# Side-chain substitutions in an antibody Fv modelled against a BrnT family toxin

The binder covers two neighbouring parts of a BrnT family toxin from the Microgenomates group: a helical face rich in lysine and arginine, and a patch of strand and loop with exposed hydrophobic side chains. All structures and binding outcomes here come from computation, and none is measured.

Target sequence: MGLSGKLVWDEWNKKHIKKHQVTVAEVEEVYNSKVITKQSYLGRTIILGRAKNGRLLTIIVSTEKQKQPYTVSARDMSKKERRYYYEQTQTHKTI

Starting Fv: VH: EVKLEESGGGLVQPGGSMKLSCATSGFTFSNSIIDWVRQSPEKGLEWVAEIDQIENVIATYYAESVKGRFTISRDDSKRRVYLQMNTLRAEDTGIYYCTGTSPSILVISYWGQGTLVTVSA VL: DVVMTQTPLSLPVSLGNQASISCRSSQSVEDELFGNELHWYLQKPGQSPKLLIYKVSNLYSGVPDRFSGSGSGTDFTLKISRVEAEDLGVYFCSQGFTNPNTFGSGTKLEIK

Backbone model:
């Protein structure tokens, strides 16, 4: 469940996620897996999920300007996000 | 249902040591967040230390004012959390509460009765 | 550290009257995923603090509906519509947005 459609990429957001040492491949991998999805308080969609290598990512997506999901950011989960993810999934195998 | 019960407080001289204990029940102890919070007239409520356990992974955190002097630890067989306090100072005086975070809301929701620590020359 | 400033520090009220307590944070405590991480605790005389309201406006289990919370960002308010004797004590706000979690200095609610 969650968002449908292909993630939108441009040179800006590819460069932006690289600042967090996150690759487009990792984001795509998580997006197409079983994830926790939540509407943020700022009107964006937050995706919490695990890459194949176990890396826990937070992906922020917007559909405000586009009908398809635009990747706003992707980074490692914060401490509180990891605890929330655990409570939602009962899964904590990668630390 | 959830209960936290502190013990081990008392009078100690500056530079001394003391170990506080927190007996826990009604938690899933192996997946718990336990914090020590202290209270004094001068500083009010002040967070001290946290032990965050998710299955077999444990993380500990300390307030800057106690880092290097205090150690938080746990004993799973006794379902207890400890606060080892070394190199005590007068400003460490206060009532020490063991607290627990509710997993559903992720907010400190449970407080013990507190144990008084007095550091006095 | 985020400084939590409560006003007033002492609030004398008559039973049955409304009470209003303000909490201001030195920076926003709004998390994009978790919302405003602003909580209220009540410490009755001789007791430990107890959670009263979490995330601004949610009443914790067993808290009567004469209590309410509001606000966003940096400015938050706790209200008691009709004060009862069991409401007396010290009210603390706290923020859970960033480490270290911090508490306000407290507001003592007492009989006028």
């Amino acid at each position: 469940m969650g968002l449908s459609g292909k993630l939108v990429w441009d040179e800006w957001n590819k460069k932006h996620i690289k600042k967090h040492q996150v690759t487009v491949a990792e984001v795509e991998e998580v997006y197409n897996s079983k994830v926790i999805t939540k509407q943020s308080y700022l009107g964006r969609t937050i995706i919490l999920g695990r890459a194949k290598n176990g890396r826990l990512l937070t992906i922020i997506v917007s559909t405000e300007k586009q009908k398809q999901p635009y990747t706003v950011s992707a980074r490692d989960m914060s401490k509180k996000e990891r605890r929330y993810y655990y409570e939602q999934t009962q899964t904590h195998k990668t630390i | 249902e959830v209960k936290l019960e502190e013990s081990g407080g008392g009078l100690v001289q500056p530079g001394g040591s003391m170990k506080l204990s927190c007996a826990t029940s009604g938690f899933t102890f192996s997946n718990s967040i336990i914090d020590w919070v202290r209270q004094s007239p001068e500083k009010g409520l002040e967070w001290v230390a946290e032990i965050d356990q998710i299955e077999n992974v444990i993380a500990t955190y300390y307030a800057e004012s106690v880092k290097g002097r205090f150690t938080i630890s746990r004993d799973d067989s006794k379902r207890r959390v400890y606060l080892q306090m070394n190199t005590l100072r007068a400003e460490d005086t206060g009532i020490y509460y063991c607290t627990g975070t509710s997993p559903s809301i992720l907010v400190i929701s449970y407080w013990g009765q507190g144990t008084l620590v007095t550091v006095s020359a | 550290d985020v400084v939590m400033t409560q006003t007033p520090l002492s609030l004398p009220v008559s039973l049955g009257n409304q009470a209003s307590i303000s909490c201001r944070s030195s920076q926003s405590v709004e998390d994009e995923l978790f919302g405003n991480e602003l909580h209220w605790y009540l410490q009755k005389p001789g007791q430990s603090p107890k959670l009263l309201i979490y995330k601004v406006s949610n009443l914790y289990s067993g808290v009567p509906d004469r209590f309410s919370g509001s606000g966003s960002g940096t400015d938050f308010t706790l209200k008691i519509s009709r004060v009862e004797a069991e409401d007396l004590g010290v009210y603390f706000c706290s923020q859970g947005f960033t480490n270290p979690n911090t508490f306000g200095s407290g507001t003592k609610l007492e009989i006028k």

Numbering is sequential along each chain. Binder residues are marked VH or VL, and each trial modifies the incumbent, the best design so far.

## Trial 1: VH Pro103→Gly and VL Phe34→Ile

VH Pro103, in CDR-H3, grazes target Glu87, while VL Phe34, in CDR-L1, lies against target Lys80, Glu81 and Tyr84. Predicted binding weakens relative to the incumbent.

VH Gly103 remains peripheral. VL Ile34 loses Glu81, and nearby VL Glu32 gives up its backbone hydrogen bond to target Tyr41. A smaller, branched side chain may fill the ring's place poorly.

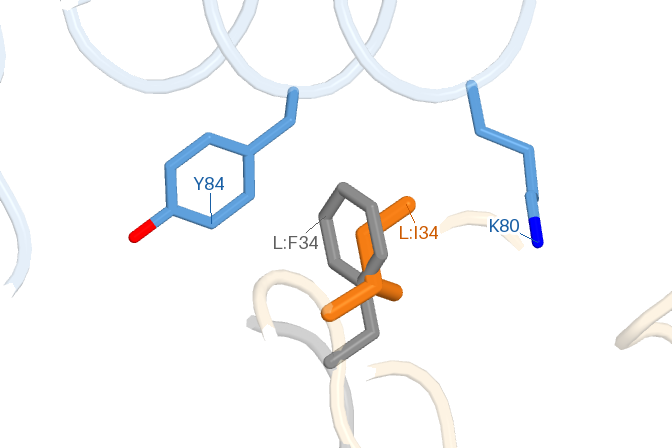
VL Phe34→Ile near target Lys80 and Tyr84, with the old binder laid onto the new pose, the old side chain gray, the new one orange and target residues blue. Only one of the repeated predictions is pictured each time, with dashes for its possible hydrogen bonds; some don't hold up in repeat predictions, and the text doesn't count them.

## Trial 2: VH Leu106→Arg and VL Leu33→Tyr

VH Leu106 rests on target Arg83 and Tyr84, and VL Leu33 on target Lys38 and Ile46. For this pair, the model expects binding to fall sharply.

No reliable pose emerges. Arginine beside a basic helix could be repelled, and tyrosine could crowd the strands.

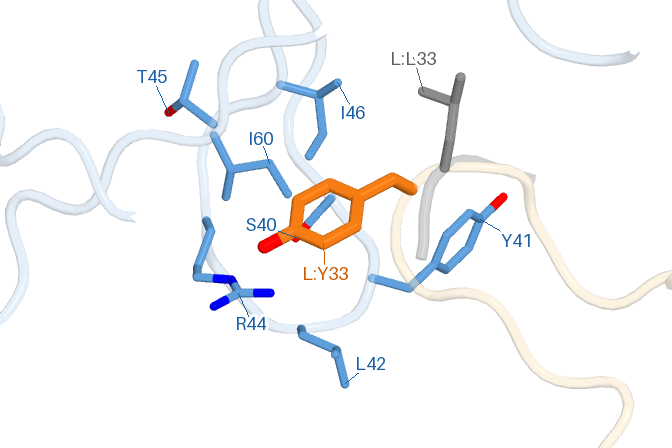
VL Leu33→Tyr, laid onto the incumbent's pose near target Tyr41, Ile46 and Ile60.

## Trial 3: VL Glu32→Thr and VL Phe34→Ala

VL Glu32 forms a salt bridge with target Arg44, hydrogen-bonds to Ser40 and the Tyr41 backbone, and touches Leu42 and Ile46. VL Phe34 covers the helix. The pair is a predicted loss for binding.

VL Thr32 makes only glancing contacts, and VL Ala34 retains only target Lys80. The pose shifts and VH Asn31 leaves target Tyr86, suggesting that the shortened side chains no longer hold the Fv in register.

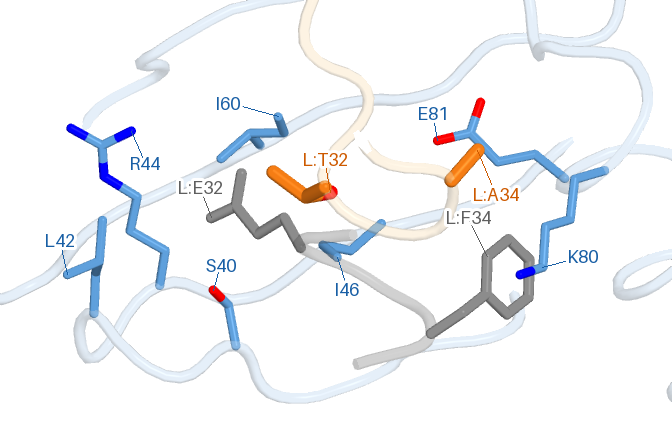
VL Glu32→Thr and Phe34→Ala with target Arg44, Ile46, Lys80 and Glu81.

## Trial 4: VH Ile54→Val and VH Leu106→Pro

Both original residues touch target Arg83; VH Ile54 also meets Tyr86, and VH Leu106 meets Tyr84. Predicted binding is much weaker than the incumbent's.

The model cannot place this variant with confidence. Both substitutions trim nonpolar surface, and proline may also distort CDR-H3.

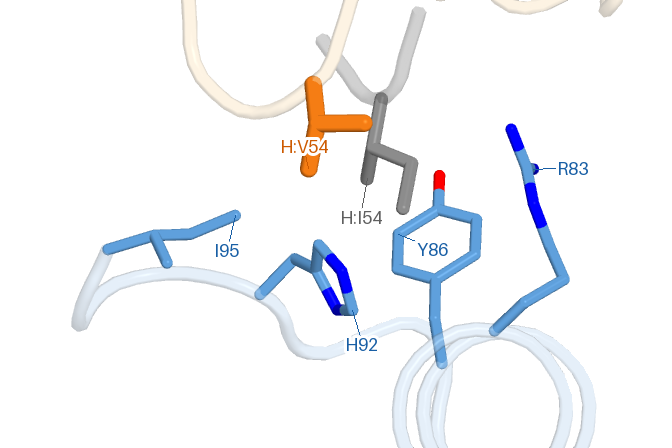
VH Ile54→Val, laid onto the incumbent's pose beside target Arg83 and Tyr86.

## Trial 5: VH Val57→Thr and VL Glu32→Leu

VH Val57 has no persistent target contact, whereas VL Glu32 engages target Ser40 and Arg44. The model expects binding to hold, and the incumbent stays.

VH Thr57 is likewise unengaged, and VL Leu32 makes just a backbone hydrogen bond to target Ser40. The Arg44 salt bridge thus appears dispensable here, perhaps because exposed ion pairs yield little net energy.

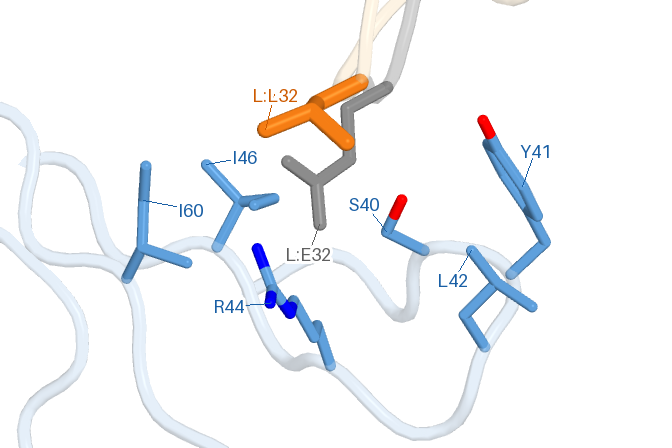
VL Glu32→Leu with target Ser40, Leu42 and Arg44.

## Trial 6: VH Glu50→Thr and VL Glu32→Pro

VH Glu50 pairs with target Lys79, and VL Glu32 with target Arg44. Replacing both is a predicted loss.

VH Thr50 offers Lys79 only a hydrogen bond, VL Pro32 touches target Ile46, and the pose moves. Lost charge pairing or a constrained CDR-L1 backbone could be responsible.

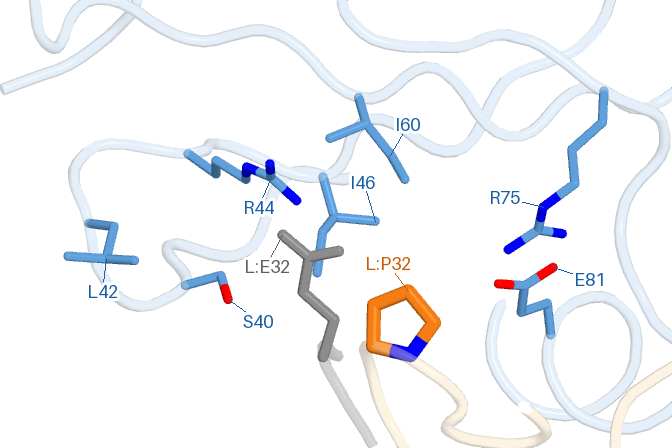
VL Glu32→Pro with target Ser40, Arg44 and Ile46.

## Trial 7: VL Leu33→Val and VL Phe34→Glu

VL Leu33 contacts target Lys38 and Ile46, and VL Phe34 spans target Lys80, Glu81 and Tyr84. Computed binding weakens greatly relative to the incumbent.

The resulting pose is too uncertain to read. Valine has less reach, and glutamate would replace an aromatic surface with negative charge near target Glu81.

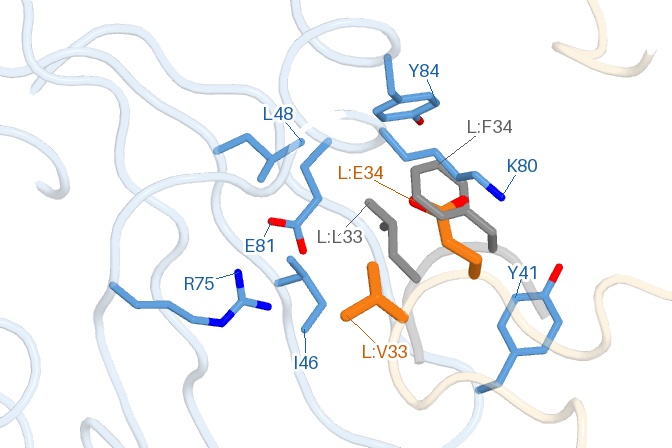
VL Leu33→Val and Phe34→Glu, laid onto the incumbent's pose near target Ile46, Glu81 and Tyr84.

## Trial 8: VL Leu33→Ser and VL Gly35→Ala

VL Leu33 sits on the target strands, and VL Gly35 brushes target Tyr41. For these substitutions, the model expects a steep fall in binding.

No dependable arrangement is found. Serine probably forfeits hydrophobic contact with target Ile46, while alanine may restrict a loop shape that glycine permits.

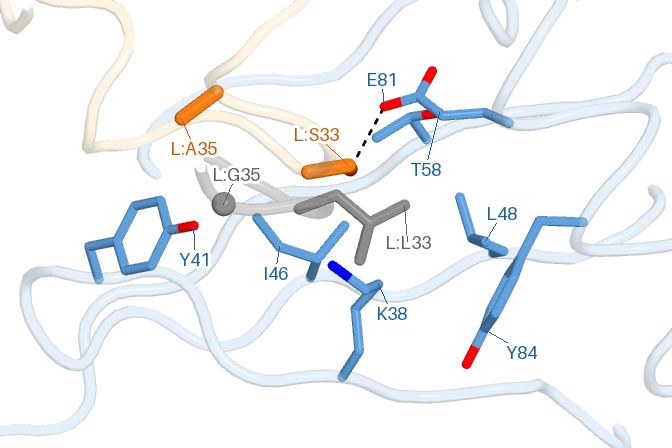
VL Leu33→Ser and Gly35→Ala with target Lys38, Tyr41 and Ile46.

## Trial 9: VL Gly96→Val and VL Asn99→Gly

In CDR-L3, the VL Gly96 backbone hydrogen-bonds to target Lys80, and VL Asn99 lightly touches target Lys79. The pair is a loss for predicted binding.

VL Val96 gives Lys80 nonpolar contact in place of the hydrogen bond, and VL Gly99 has no lasting partner. The lysine's charged tip may be left less well satisfied.

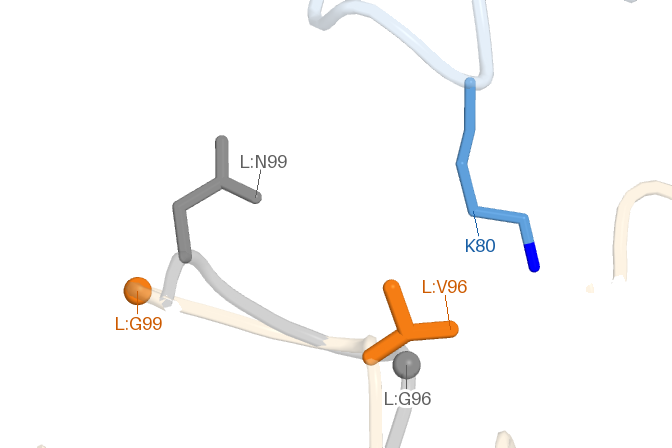
VL Gly96→Val and Asn99→Gly near target Lys80, with the old binder laid onto the new pose.

## Trial 10: VL Glu37→Leu and VL Gly96→Asp

Both positions address target Lys80, VL Glu37 through a salt bridge and VL Gly96 through its backbone. Predicted binding improves, and the variant becomes the incumbent.

VL Asp96 takes over the salt bridge while VL Leu37 lies against the lysine. This division plausibly suits a side chain with a charged tip and a hydrocarbon stem.

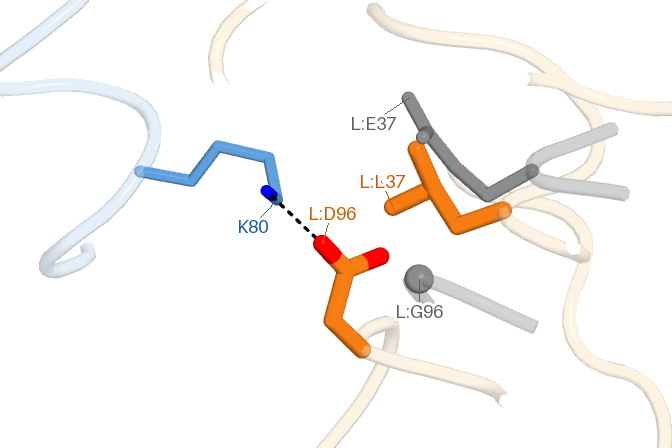
VL Glu37→Leu and Gly96→Asp around target Lys80.

## Trial 11: VH Ile33→Thr and VH Pro103→Gly

VH Ile33, in CDR-H1, leans on target Arg83, and VH Pro103 skirts target Glu87. The model expects binding to rise, so both substitutions are carried forward.

VH Thr33 hydrogen-bonds to Arg83, and VH Glu55 gains contact with target Tyr86. A hydroxyl probably suits the arginine's polar end. VH Gly103 stays marginal and also appeared in the weaker variant of trial 1, so its contribution is unclear.

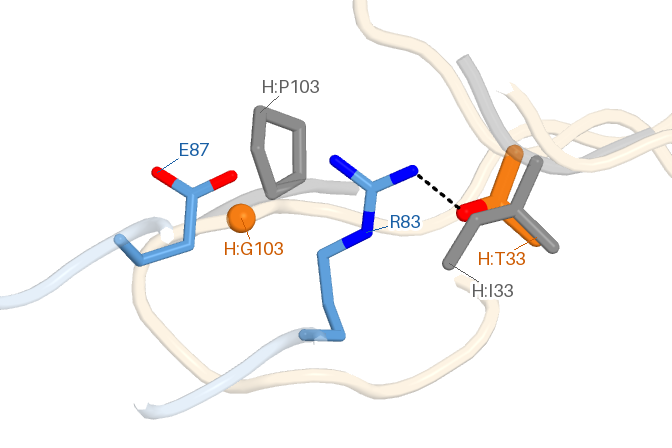
VH Ile33→Thr and Pro103→Gly with target Arg83 and Glu87.

## Trial 12: VH Asn31→Arg and VH Asp52→Asn

VH Asn31 touches and hydrogen-bonds to target Tyr86, and VH Asp52 forms a salt bridge with target Arg83. The pair is a predicted loss.

VH Arg31 gains a salt bridge to target Glu87, but VH Asn52 disengages, and VH Gln53 and Ile54 also release Arg83. The new ion pair apparently cannot replace that network.

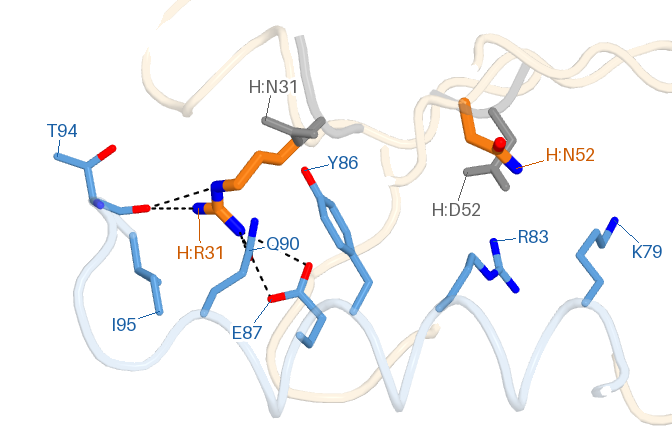
VH Asn31→Arg and Asp52→Asn with target Arg83, Tyr86 and Glu87.

## Trial 13: VH Asp52→Glu and VL Glu32→Arg

VH Asp52 pairs with target Arg83, and VL Glu32 with target Arg44. Modelled binding drops far below the incumbent's.

The longer VH Glu52 switches to target Arg82. VL Arg32 reaches target Ile46 and Ile60 but brings positive charge close to Arg44. Repulsion and the redirected salt bridge may both contribute.

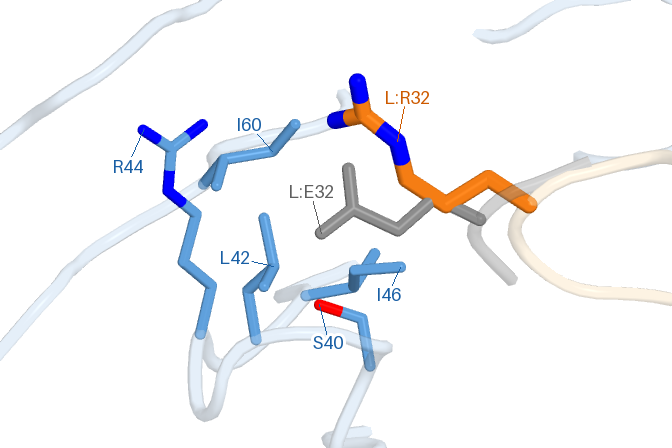
VL Glu32→Arg with target Arg44, Ile46 and Ile60.

## Trial 14: VH Thr101→Leu and VL Glu30→Phe

Neither VH Thr101, in CDR-H3, nor VL Glu30, in CDR-L1, contacts the target consistently. The model expects binding to rise, and this variant replaces the incumbent.

VH Leu101 settles against target Arg83, VL Phe30 covers target Tyr41 and Leu42, and VL Glu32 regains its backbone hydrogen bond to Tyr41. The likely benefit is additional buried surface from previously idle positions.

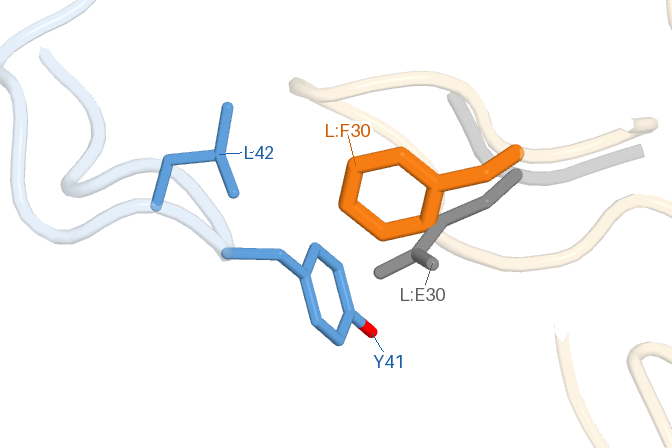
VL Glu30→Phe with target Tyr41 and Leu42.

## Trial 15: VL Glu32→Met and VL Leu37→Phe

VL Glu32 engages target Ser40, Tyr41, Leu42 and Arg44, and VL Leu37 flanks target Lys80. The pair is a loss for predicted binding.

VL Met32 keeps only Tyr41 and Leu42, VL Phe37 still meets Lys80, and VH Asn31 loses target Tyr86. Since leucine was tolerated at VL position 32, the missing salt bridge is an incomplete explanation; the bulkier ring may also disturb the fit.

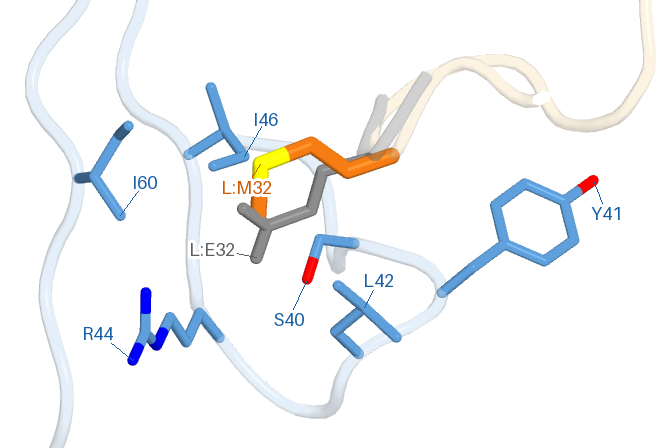
VL Glu32→Met with target Ser40, Tyr41, Leu42 and Arg44.

## The final design

The best design is that of trial 14, combining VH Ile33→Thr, Thr101→Leu and Pro103→Gly with VL Glu30→Phe, Glu37→Leu and Gly96→Asp. Its interface is confidently modelled, and its predicted binding far exceeds that of the starting Fv.

Final Fv: VH: EVKLEESGGGLVQPGGSMKLSCATSGFTFSNSTIDWVRQSPEKGLEWVAEIDQIENVIATYYAESVKGRFTISRDDSKRRVYLQMNTLRAEDTGIYYCTGLSGSILVISYWGQGTLVTVSA VL: DVVMTQTPLSLPVSLGNQASISCRSSQSVFDELFGNLLHWYLQKPGQSPKLLIYKVSNLYSGVPDRFSGSGSGTDFTLKISRVEAEDLGVYFCSQDFTNPNTFGSGTKLEIK

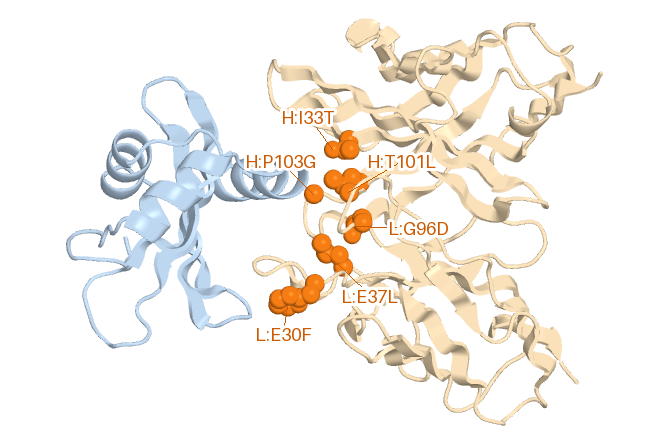
The final complex, with the target pale blue, the binder pale orange and side chains that differ from the start as orange spheres.

## What the target wants from a binder

Because substitutions come in pairs, single-position preferences remain inferences. The predictions favor meeting the helix's basic residues with acidic or polar tips and nonpolar flanks. Target Arg83 takes VH Asp52 and Thr33, bordered by VH Ile54, Leu101 and Leu106. Target Lys80 takes VL Asp96 and Leu37, and target Lys79 takes VH Glu50.

They also favor hydrophobic coverage from CDR-L1: VL Phe30 on target Tyr41 and Leu42, VL Leu33 on target Ile46, and VL Phe34 on target Tyr84. VL position 32 accommodates glutamate or, in the one background tested, leucine.

The predictions disfavor positive charge facing target Arg44 or Arg83, neutralizing or lengthening VH Asp52, and removing the VL Phe34 ring. Every variant that replaces VL Leu33 or VH Leu106 shows a large predicted loss, so both leucines are best retained.